Biochemist: The target is a MerR family DNA-binding transcriptional regulator from Bacillaceae, possibly one domain of it: MLGKGIFTIGELVQKSGVSIRTLRYYDSIDLLKPSDYTEGGHGLYSNEDLTILQNIKVITVSRFVAKRN

The starting design is a 79-residue minibinder: PDLPDLMSPKVRKEFDSLMKEMAKLVKKKGSLEGKIKVMALANAAMVELGEEYEENPEVPDEEILEILAEYREELKALQ

Co-folded model of the target and the binder:
Amino acid sequence: MLGKGIFTIGELVQKSGVSIRTLRYYDSIDLLKPSDYTEGGHGLYSNEDLTILQNIKVITVSRFVAKRN
Amino acid sequence: PDLPDLMSPKVRKEFDSLMKEMAKLVKKKGSLEGKIKVMALANAAMVELGEEYEENPEVPDEEILEILAEYREELKALQ
């Protein structure tokens, strides 16, 4: 149900606004890895992964706005 | 910006060590909220360091290491 890989890395970039380089780095250090793969071997990310990325982007913006004020 | 390429080997070693510790903690969290908190800290560290190097490409290692030490303290609070 939830947690199944449904987004390619490109779709995740588009929907989250997190760069492909950041996502590849997260994968390399096991911070955020694909949960599934296509038949062609391309990594797939879940709705949970997208939720995480959208929330951390908002939290990061809020954190640094607060620091400036 | 290509943050890992901006770092000296000394800074890169500490940065990677910190990020790997965050990854281990994310795996231990049993809730989405817990995972988000740790990953937000990891992302904040990356953003802050990226901004420091953008402002001054020759920022001394010691200034960056001090920032990383602050993030390491915050990570301890999330344990």
């Amino acid at each position: 149900m939830l947690g199944k890989g449904i987004f390619t890395i490109g779709e995740l970039v588009q929907k989250s606004g997190v760069s492909i380089r950041t996502l590849r780095y997260y994968d390399s250090i096991d911070l955020l890895k694909p949960s599934d793969y296509t038949e062609g071997g391309h990594g797939l990310y879940s709705n949970e992964d997208l939720t995480i990325l959208q929330n951390i982007k908002v939290i990061t913006v809020s954190r640094f706005v607060a620091k400036r004020n | 910006p290509d943050l890992p390429d901006l770092m000296s080997p000394k800074v890169r070693k500490e940065f990677d060590s910190l990020m790997k510790e965050m990854a281990k903690l994310v795996k231990k969290k049993g809730s989405l909220e817990g995972k988000i908190k740790v990953m937000a800290l990891a992302n904040a560290a990356m953003v802050e360091l990226g901004e420091e190097y953008e402002e001054n490409p020759e920022v001394p290692d010691e200034e960056i290491l001090e920032i990383l030490a602050e993030y390491r303290e915050e990570l301890k609070a999330l344990q």

How does it sit?

Structural biologist: Every structure and outcome here is predicted, not measured. The binder's opening loop meets target Arg21, and helix 1 covers target Tyr25, Ile29 and Leu31. Helix 2 follows the target's Ile52, Ile56 and Thr60, while helix 3 reaches its Arg63.

Biochemist: I'll name mutations on the binder and their partners on the target. Take Asp2 to Glu, Ala40 to Glu and Tyr71 to His. Asp2 pairs with Arg21, Ala40 touches Ile56 and Ile59, and Tyr71 touches Arg63. Is this design predicted to out-bind the starting parent?

Structural biologist: No, it is predicted to fall far short. The binder shifts, Glu2 and His71 find new hydrogen bonds, and Glu40 has no steady partner. A carboxylate may suit those isoleucines poorly.

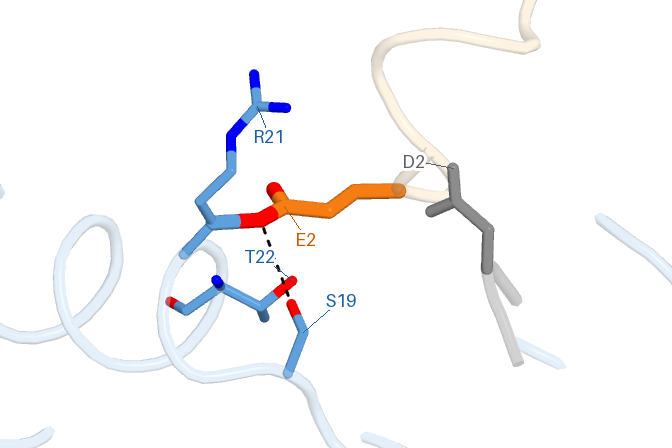
Asp2 to Glu near target Ser19, Arg21 and Thr22, with the old side chain overlaid in gray, the new in orange and target residues in blue. The close-ups each come from a single predicted structure, whose polar contacts are dashed; the text follows the consensus of the predictions, so the two can differ.

Biochemist: Does modelled binding survive Asp2 to Glu, beside Arg21, with Pro4 to Leu, where proline has no steady contact?

Structural biologist: Yes, and it is predicted to improve, making this the parent. Leu4 lies against target Arg21 and Tyr25, and binder Asp5 takes over the salt bridge. The added nonpolar contact probably helps.

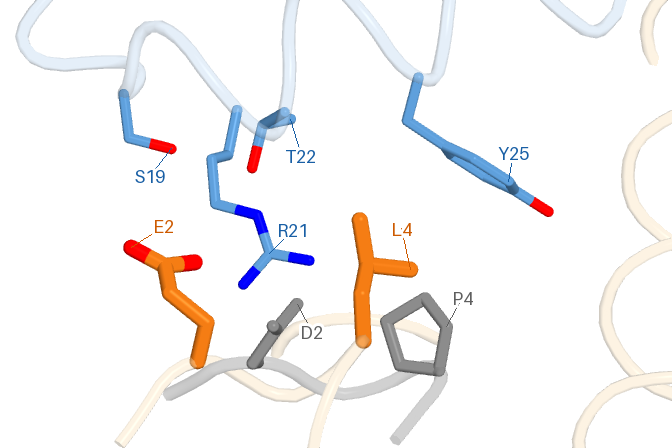
Asp2 to Glu and Pro4 to Leu near target Arg21 and Tyr25.

Biochemist: Glu2 to Asp and Leu4 to Pro undo that, alongside Asn43 to Leu. Asn43 touches Ile56 and hydrogen-bonds to Thr60. Is this predicted to bind less or more avidly?

Structural biologist: Far less avidly, as modelled. Leu43 touches target Ile56, Lys57 and Thr60 without the hydrogen bond, and Pro4 loses leucine's contacts. Both losses may matter.

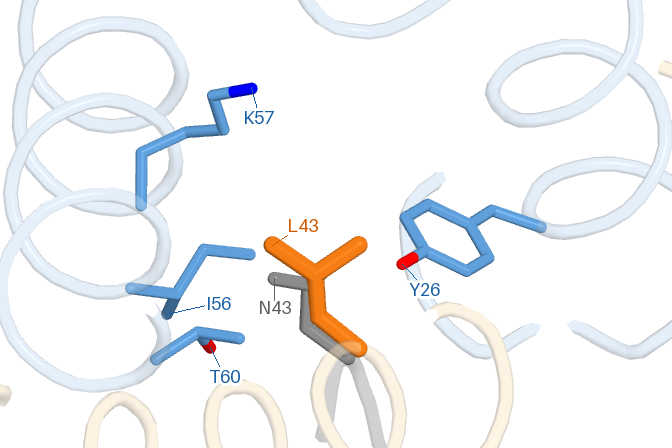
Asn43 to Leu near target Ile56, Lys57 and Thr60.

Biochemist: Consider Arg12 to Lys, Phe15 to Gln and Ala44 to Pro. Arg12 grazes Tyr25, Phe15 rests on it, and Ala44 touches Arg63 and Phe64. Is weaker binding predicted?

Structural biologist: Yes, far weaker binding is predicted. Gln15 only skims target Tyr25, and Pro44, now against target Thr60 and Arg63, may strain helix 2.

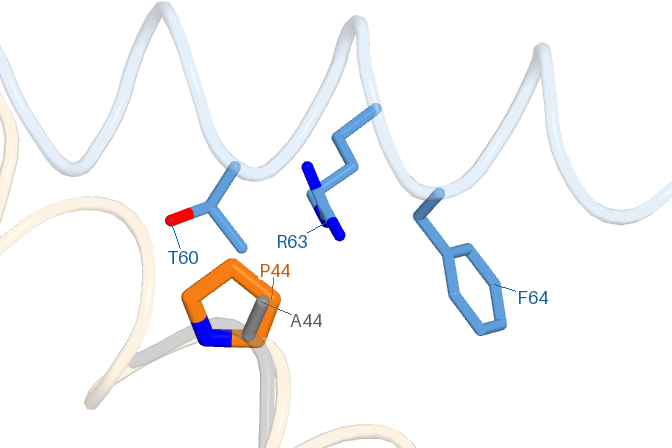
Ala44 to Pro near target Thr60, Arg63 and Phe64.

Biochemist: Ala40 sits on Ile56 and Ile59, and binder Glu48 touches Phe64 and pairs with Lys67. Can Ala40 to Lys with Glu48 to Asp beat the parent?

Structural biologist: No, the prediction is a tie, and the parent stays. Lys40 keeps target Ile59 while Asp48 disengages, so that salt bridge may be dispensable.

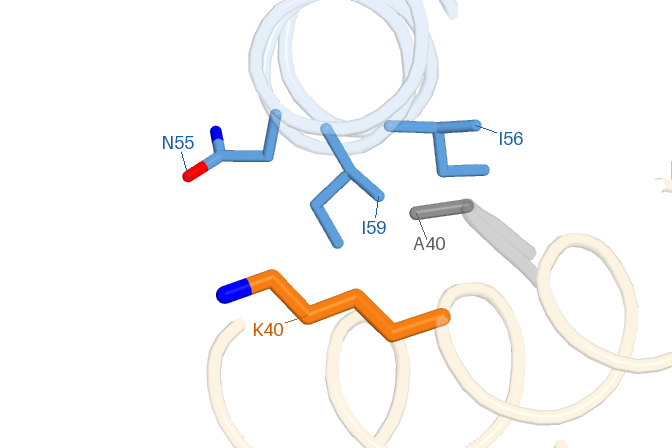
Ala40 to Lys near target Ile56 and Ile59.

Biochemist: Asp5 pairs with Arg21, Arg12 grazes Tyr25, and Ala23 touches Leu31. Does modelled binding survive Asp5 to Asn, Arg12 to Met and Ala23 to Val intact?

Structural biologist: No, predicted binding weakens. Val23 adds target Asp30, but neutral Asn5 loses the salt bridge, and binder Asp16 and Met19 leave target Tyr25. Those losses probably outweigh the gain.

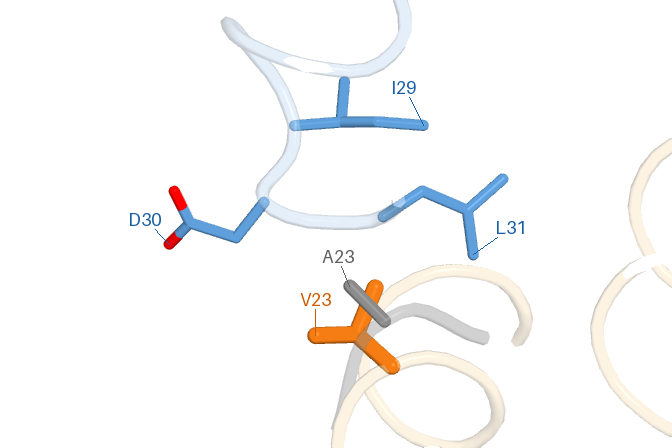
Ala23 to Val near target Asp30 and Leu31.

Biochemist: Now Leu4 to Ile, Lys27 to Leu and Leu32 to Phe. Leu4 covers Arg21 and Tyr25, Lys27 pairs with Asp30, and binder Leu32 touches target Glu48 and Ile52. Is computed binding less or more avid?

Structural biologist: Less avid, by prediction. Ile4 keeps only target Tyr25, and Phe32 meets target Thr51 and Ile52. Leu27 cannot form the salt bridge, which may contribute.

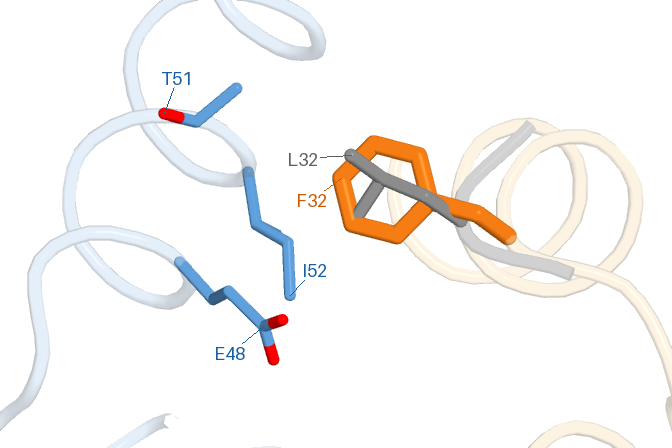
Leu32 to Phe near target Glu48, Thr51 and Ile52.

Biochemist: Take Phe15 to Tyr beside Tyr25, Ala40 to Leu beside Ile56 and Ile59, and Ala44 to Ser beside Arg63 and Phe64. Is weaker binding expected?

Structural biologist: Yes, weaker binding is predicted. Leu40 keeps both isoleucines, but Ser44 has no steady partner. Tyr15 and binder Asp16 loosen their hold on target Tyr25, a plausible cost.

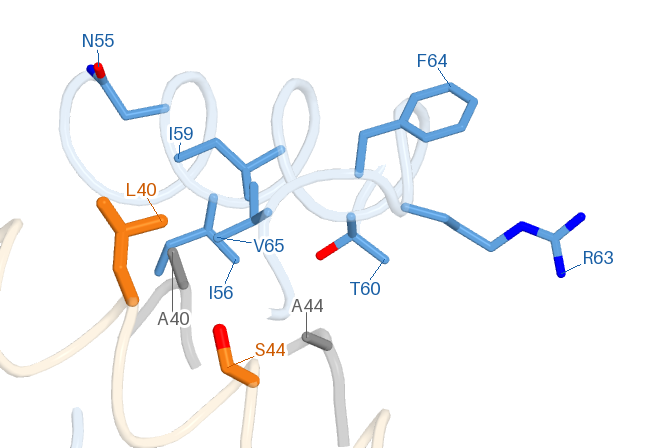
Ala40 to Leu and Ala44 to Ser near target Ile56, Ile59 and Arg63.

Biochemist: Arg12 grazes Tyr25, Met46 touches Thr22 and Tyr26, and Glu74 pairs with Arg63. Is the design with Arg12 to Lys, Met46 to Phe and Glu74 to Lys predicted to out-bind the parent?

Structural biologist: No, the design falls short in the prediction. Phe46 trades target Thr22 for Tyr25. Target Arg63 loses its salt bridge and its contacts with binder Ala44 and Tyr71, perhaps because of the charge reversal.

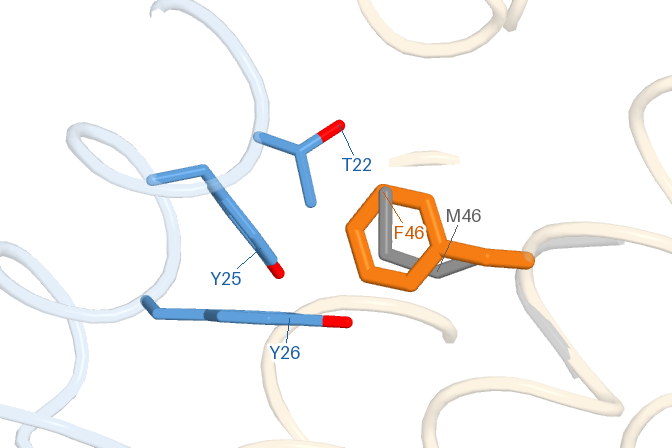
Met46 to Phe near target Thr22, Tyr25 and Tyr26.

Biochemist: Does predicted binding survive Glu2 to Asp, Lys37 to Ala and Met39 to Ile? Glu2 touches Arg21, Lys37 has no steady partner, and Met39 meets target Leu31, Leu32 and Ile52.

Structural biologist: Yes, and modelled binding improves, so all three carry forward. Ile39 exchanges target Leu32 for Ile56, and binder Ala42 reaches target Leu31. The branched side chain may fit this hydrophobic patch better, though its effect isn't isolated.

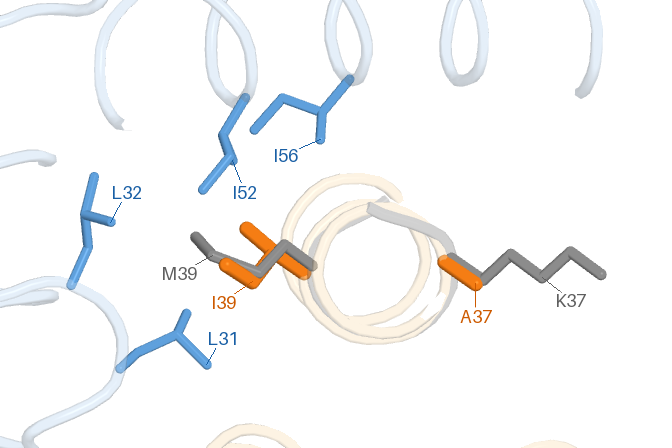
Met39 to Ile and Lys37 to Ala, with target Leu31, Ile52 and Ile56.

Biochemist: Take Lys35 to Gln, Asn43 to Lys and Glu48 to Met. Lys35 grazes target Glu48, Asn43 hydrogen-bonds to Tyr26 and Thr60, and binder Glu48 pairs with Lys67. Is this predicted to bind less or more avidly?

Structural biologist: Far less avidly, as computed. The binder shifts, and those hydrogen bonds and the salt bridge disappear. Lys43 still touches target Ile56, where its charge may be unwelcome.

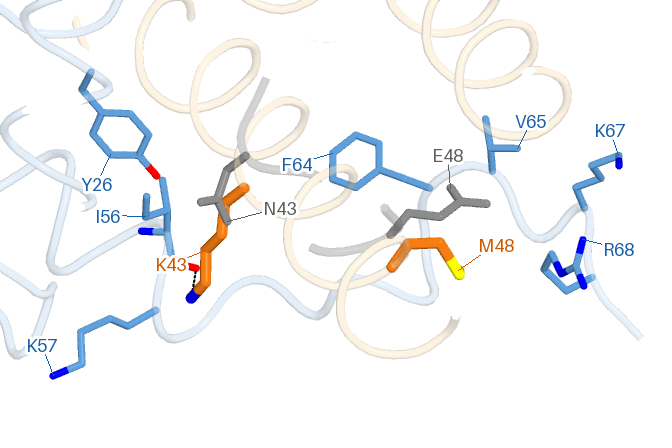
Asn43 to Lys and Glu48 to Met near target Tyr26, Ile56 and Lys67.

Biochemist: Leu4 covers Arg21 and Tyr25, Ile39 occupies that hydrophobic patch, and Tyr71 touches Arg63. With Leu4 to Ala, Ile39 to Tyr and Tyr71 to Arg, is weaker binding predicted?

Structural biologist: Yes, much weaker binding is predicted. Tyr39 hydrogen-bonds to target Leu31's backbone but loses Ile56. Ala4 seems too short to reach, and Arg71 probably repels target Arg63.

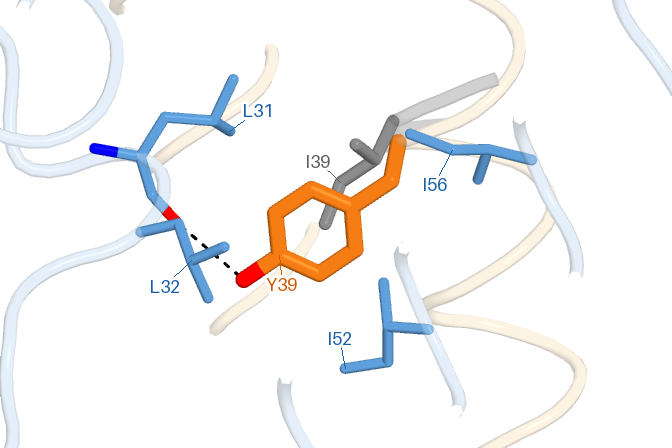
Ile39 to Tyr near target Leu31, Leu32 and Ile52.

Biochemist: Leu4 has those same partners, Lys35 grazes target Glu48, and Ile36 touches Ile52 and Asn55. Can Leu4 to Trp, Lys35 to Tyr and Ile36 to Gln beat the parent?

Structural biologist: No, predicted binding falls far short. Trp4 keeps both partners, Tyr35 reaches target Ile52, and Gln36 hydrogen-bonds to target Asn55. These contacts don't explain the drop, though losses elsewhere, including binder Met19 against target Ile29, might.

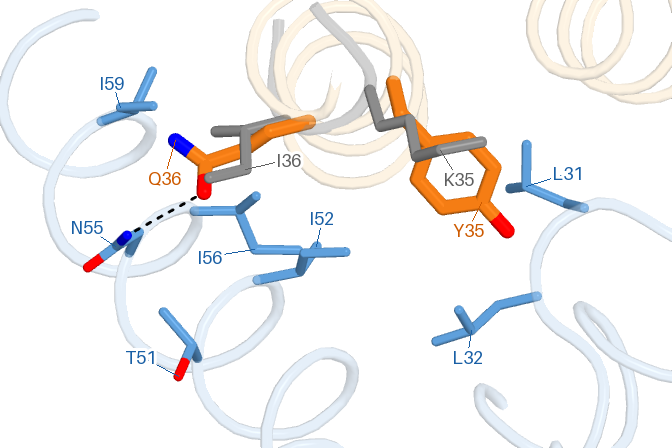
Ile36 to Gln and Lys35 to Tyr near target Ile52 and Asn55.

Biochemist: Lys27 pairs with Asp30, binder Leu32 touches target Glu48 and Ile52, and Tyr71 rests on Arg63. Does predicted binding survive Lys27 to Ile, Leu32 to Thr and Tyr71 to Met intact?

Structural biologist: No, it weakens in the model. Thr32 hydrogen-bonds to target Glu48 but leaves Ile52, Ile27 loses the salt bridge, and Met71 only brushes target Arg63. New salt bridges elsewhere apparently don't compensate.

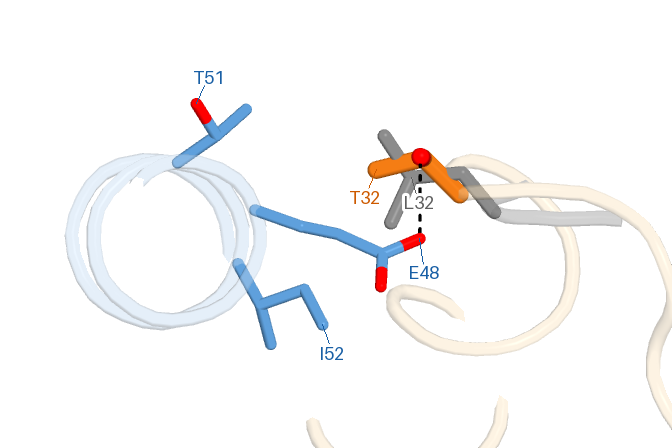
Leu32 to Thr near target Glu48 and Ile52.

Biochemist: Consider Asn43 to Tyr, Ala44 to Ser and Glu58 to Asp. Asn43 hydrogen-bonds to Tyr26 and Thr60, Ala44 touches Arg63 and Phe64, and Glu58 has no steady partner. Is computed binding less or more avid?

Structural biologist: More avid, by prediction, and this becomes the parent. Tyr43 spans target Val18, Ile56, Lys57 and Thr60, while Ser44 now hydrogen-bonds to Thr60. They may cooperate, with the ring adding surface and serine replacing a lost bond.

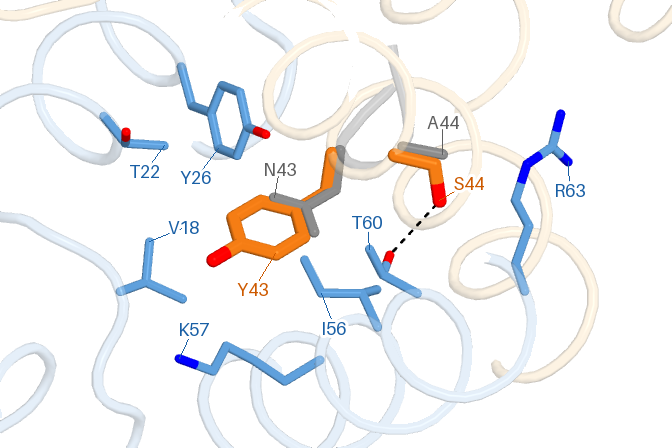
Asn43 to Tyr and Ala44 to Ser near target Val18, Ile56, Lys57 and Thr60.

Biochemist: Leu4 covers Arg21 and Tyr25, and Ile39 touches Leu31, Ile52 and Ile56. For Leu4 to Pro with Ile39 to Met, is weaker binding expected?

Structural biologist: Yes, weaker binding is predicted. Pro4 disengages, and Met39 gains target Tyr26 and Leu32 but loses Ile56. Either reversion could be responsible.

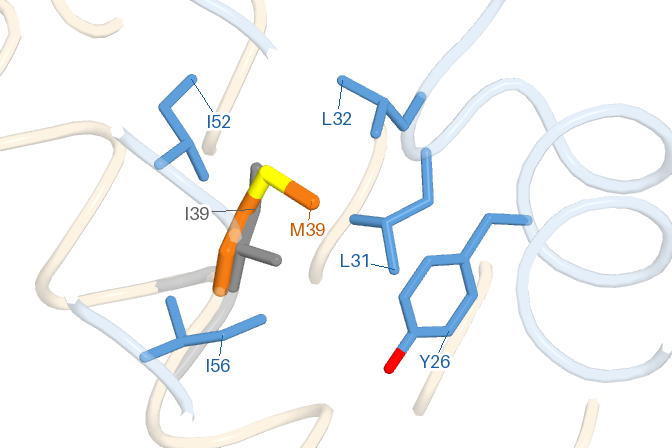
Ile39 to Met near target Tyr26, Leu31 and Ile56.

Biochemist: From those same parent contacts, can Leu4 to Ala with Ile39 to Met do better?

Structural biologist: No, it is predicted to fall short. Met39 behaves as before, Ala4 has no steady contact, and binder Asp5 loses target Arg21. Position 4 may need more reach, although methionine again shares the suspicion.

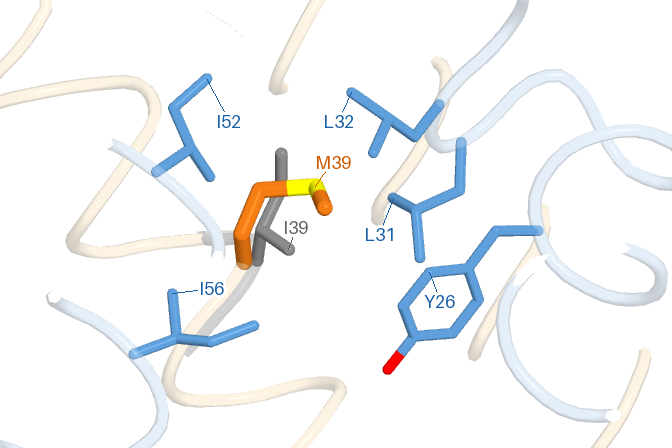
Ile39 to Met near target Leu32, Ile52 and Ile56.

Biochemist: Which design is best overall?

Structural biologist: The one carrying Leu4, Ala37, Ile39, Tyr43, Ser44 and Asp58. Its interface is confidently modelled, and it is predicted to bind far better than the start: PDLLDLMSPKVRKEFDSLMKEMAKLVKKKGSLEGKIAVIALAYSAMVELGEEYEENPDVPDEEILEILAEYREELKALQ

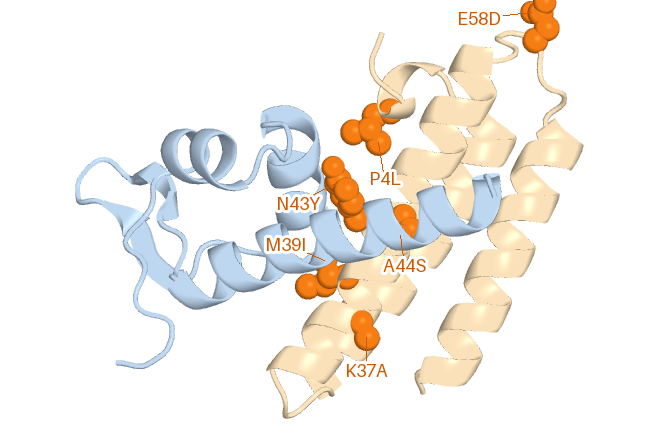
The final complex, with the target pale blue, the binder pale orange and side chains that differ from the start as orange spheres.

Biochemist: What does this target want from a binder?

Structural biologist: The predictions favor a nonpolar face on helix 2, with binder Leu32, Ile36, Ile39 and Ala40 covering target Leu31, Ile52, Ile56 and Ile59. Beside it, they favor an aromatic Tyr43 together with a small hydrogen-bonding Ser44 at target Thr60. Binder Leu4, Phe15 and Met19 supply hydrophobic cover for target Tyr25, and binder Asp16 hydrogen-bonds to it. Around the edge, binder Asp5, Lys27 and Glu74 complement the charges of target Arg21, Asp30 and Arg63, with binder Tyr71 also resting on Arg63.

They disfavor designs with proline or alanine at binder position 4, glutamate at 40, leucine or lysine at 43, proline at 44, or positive charge at 71 or 74. Extra hydrogen bonds are no guarantee of improvement. Because the mutations come in groups, each single-position preference remains an inference.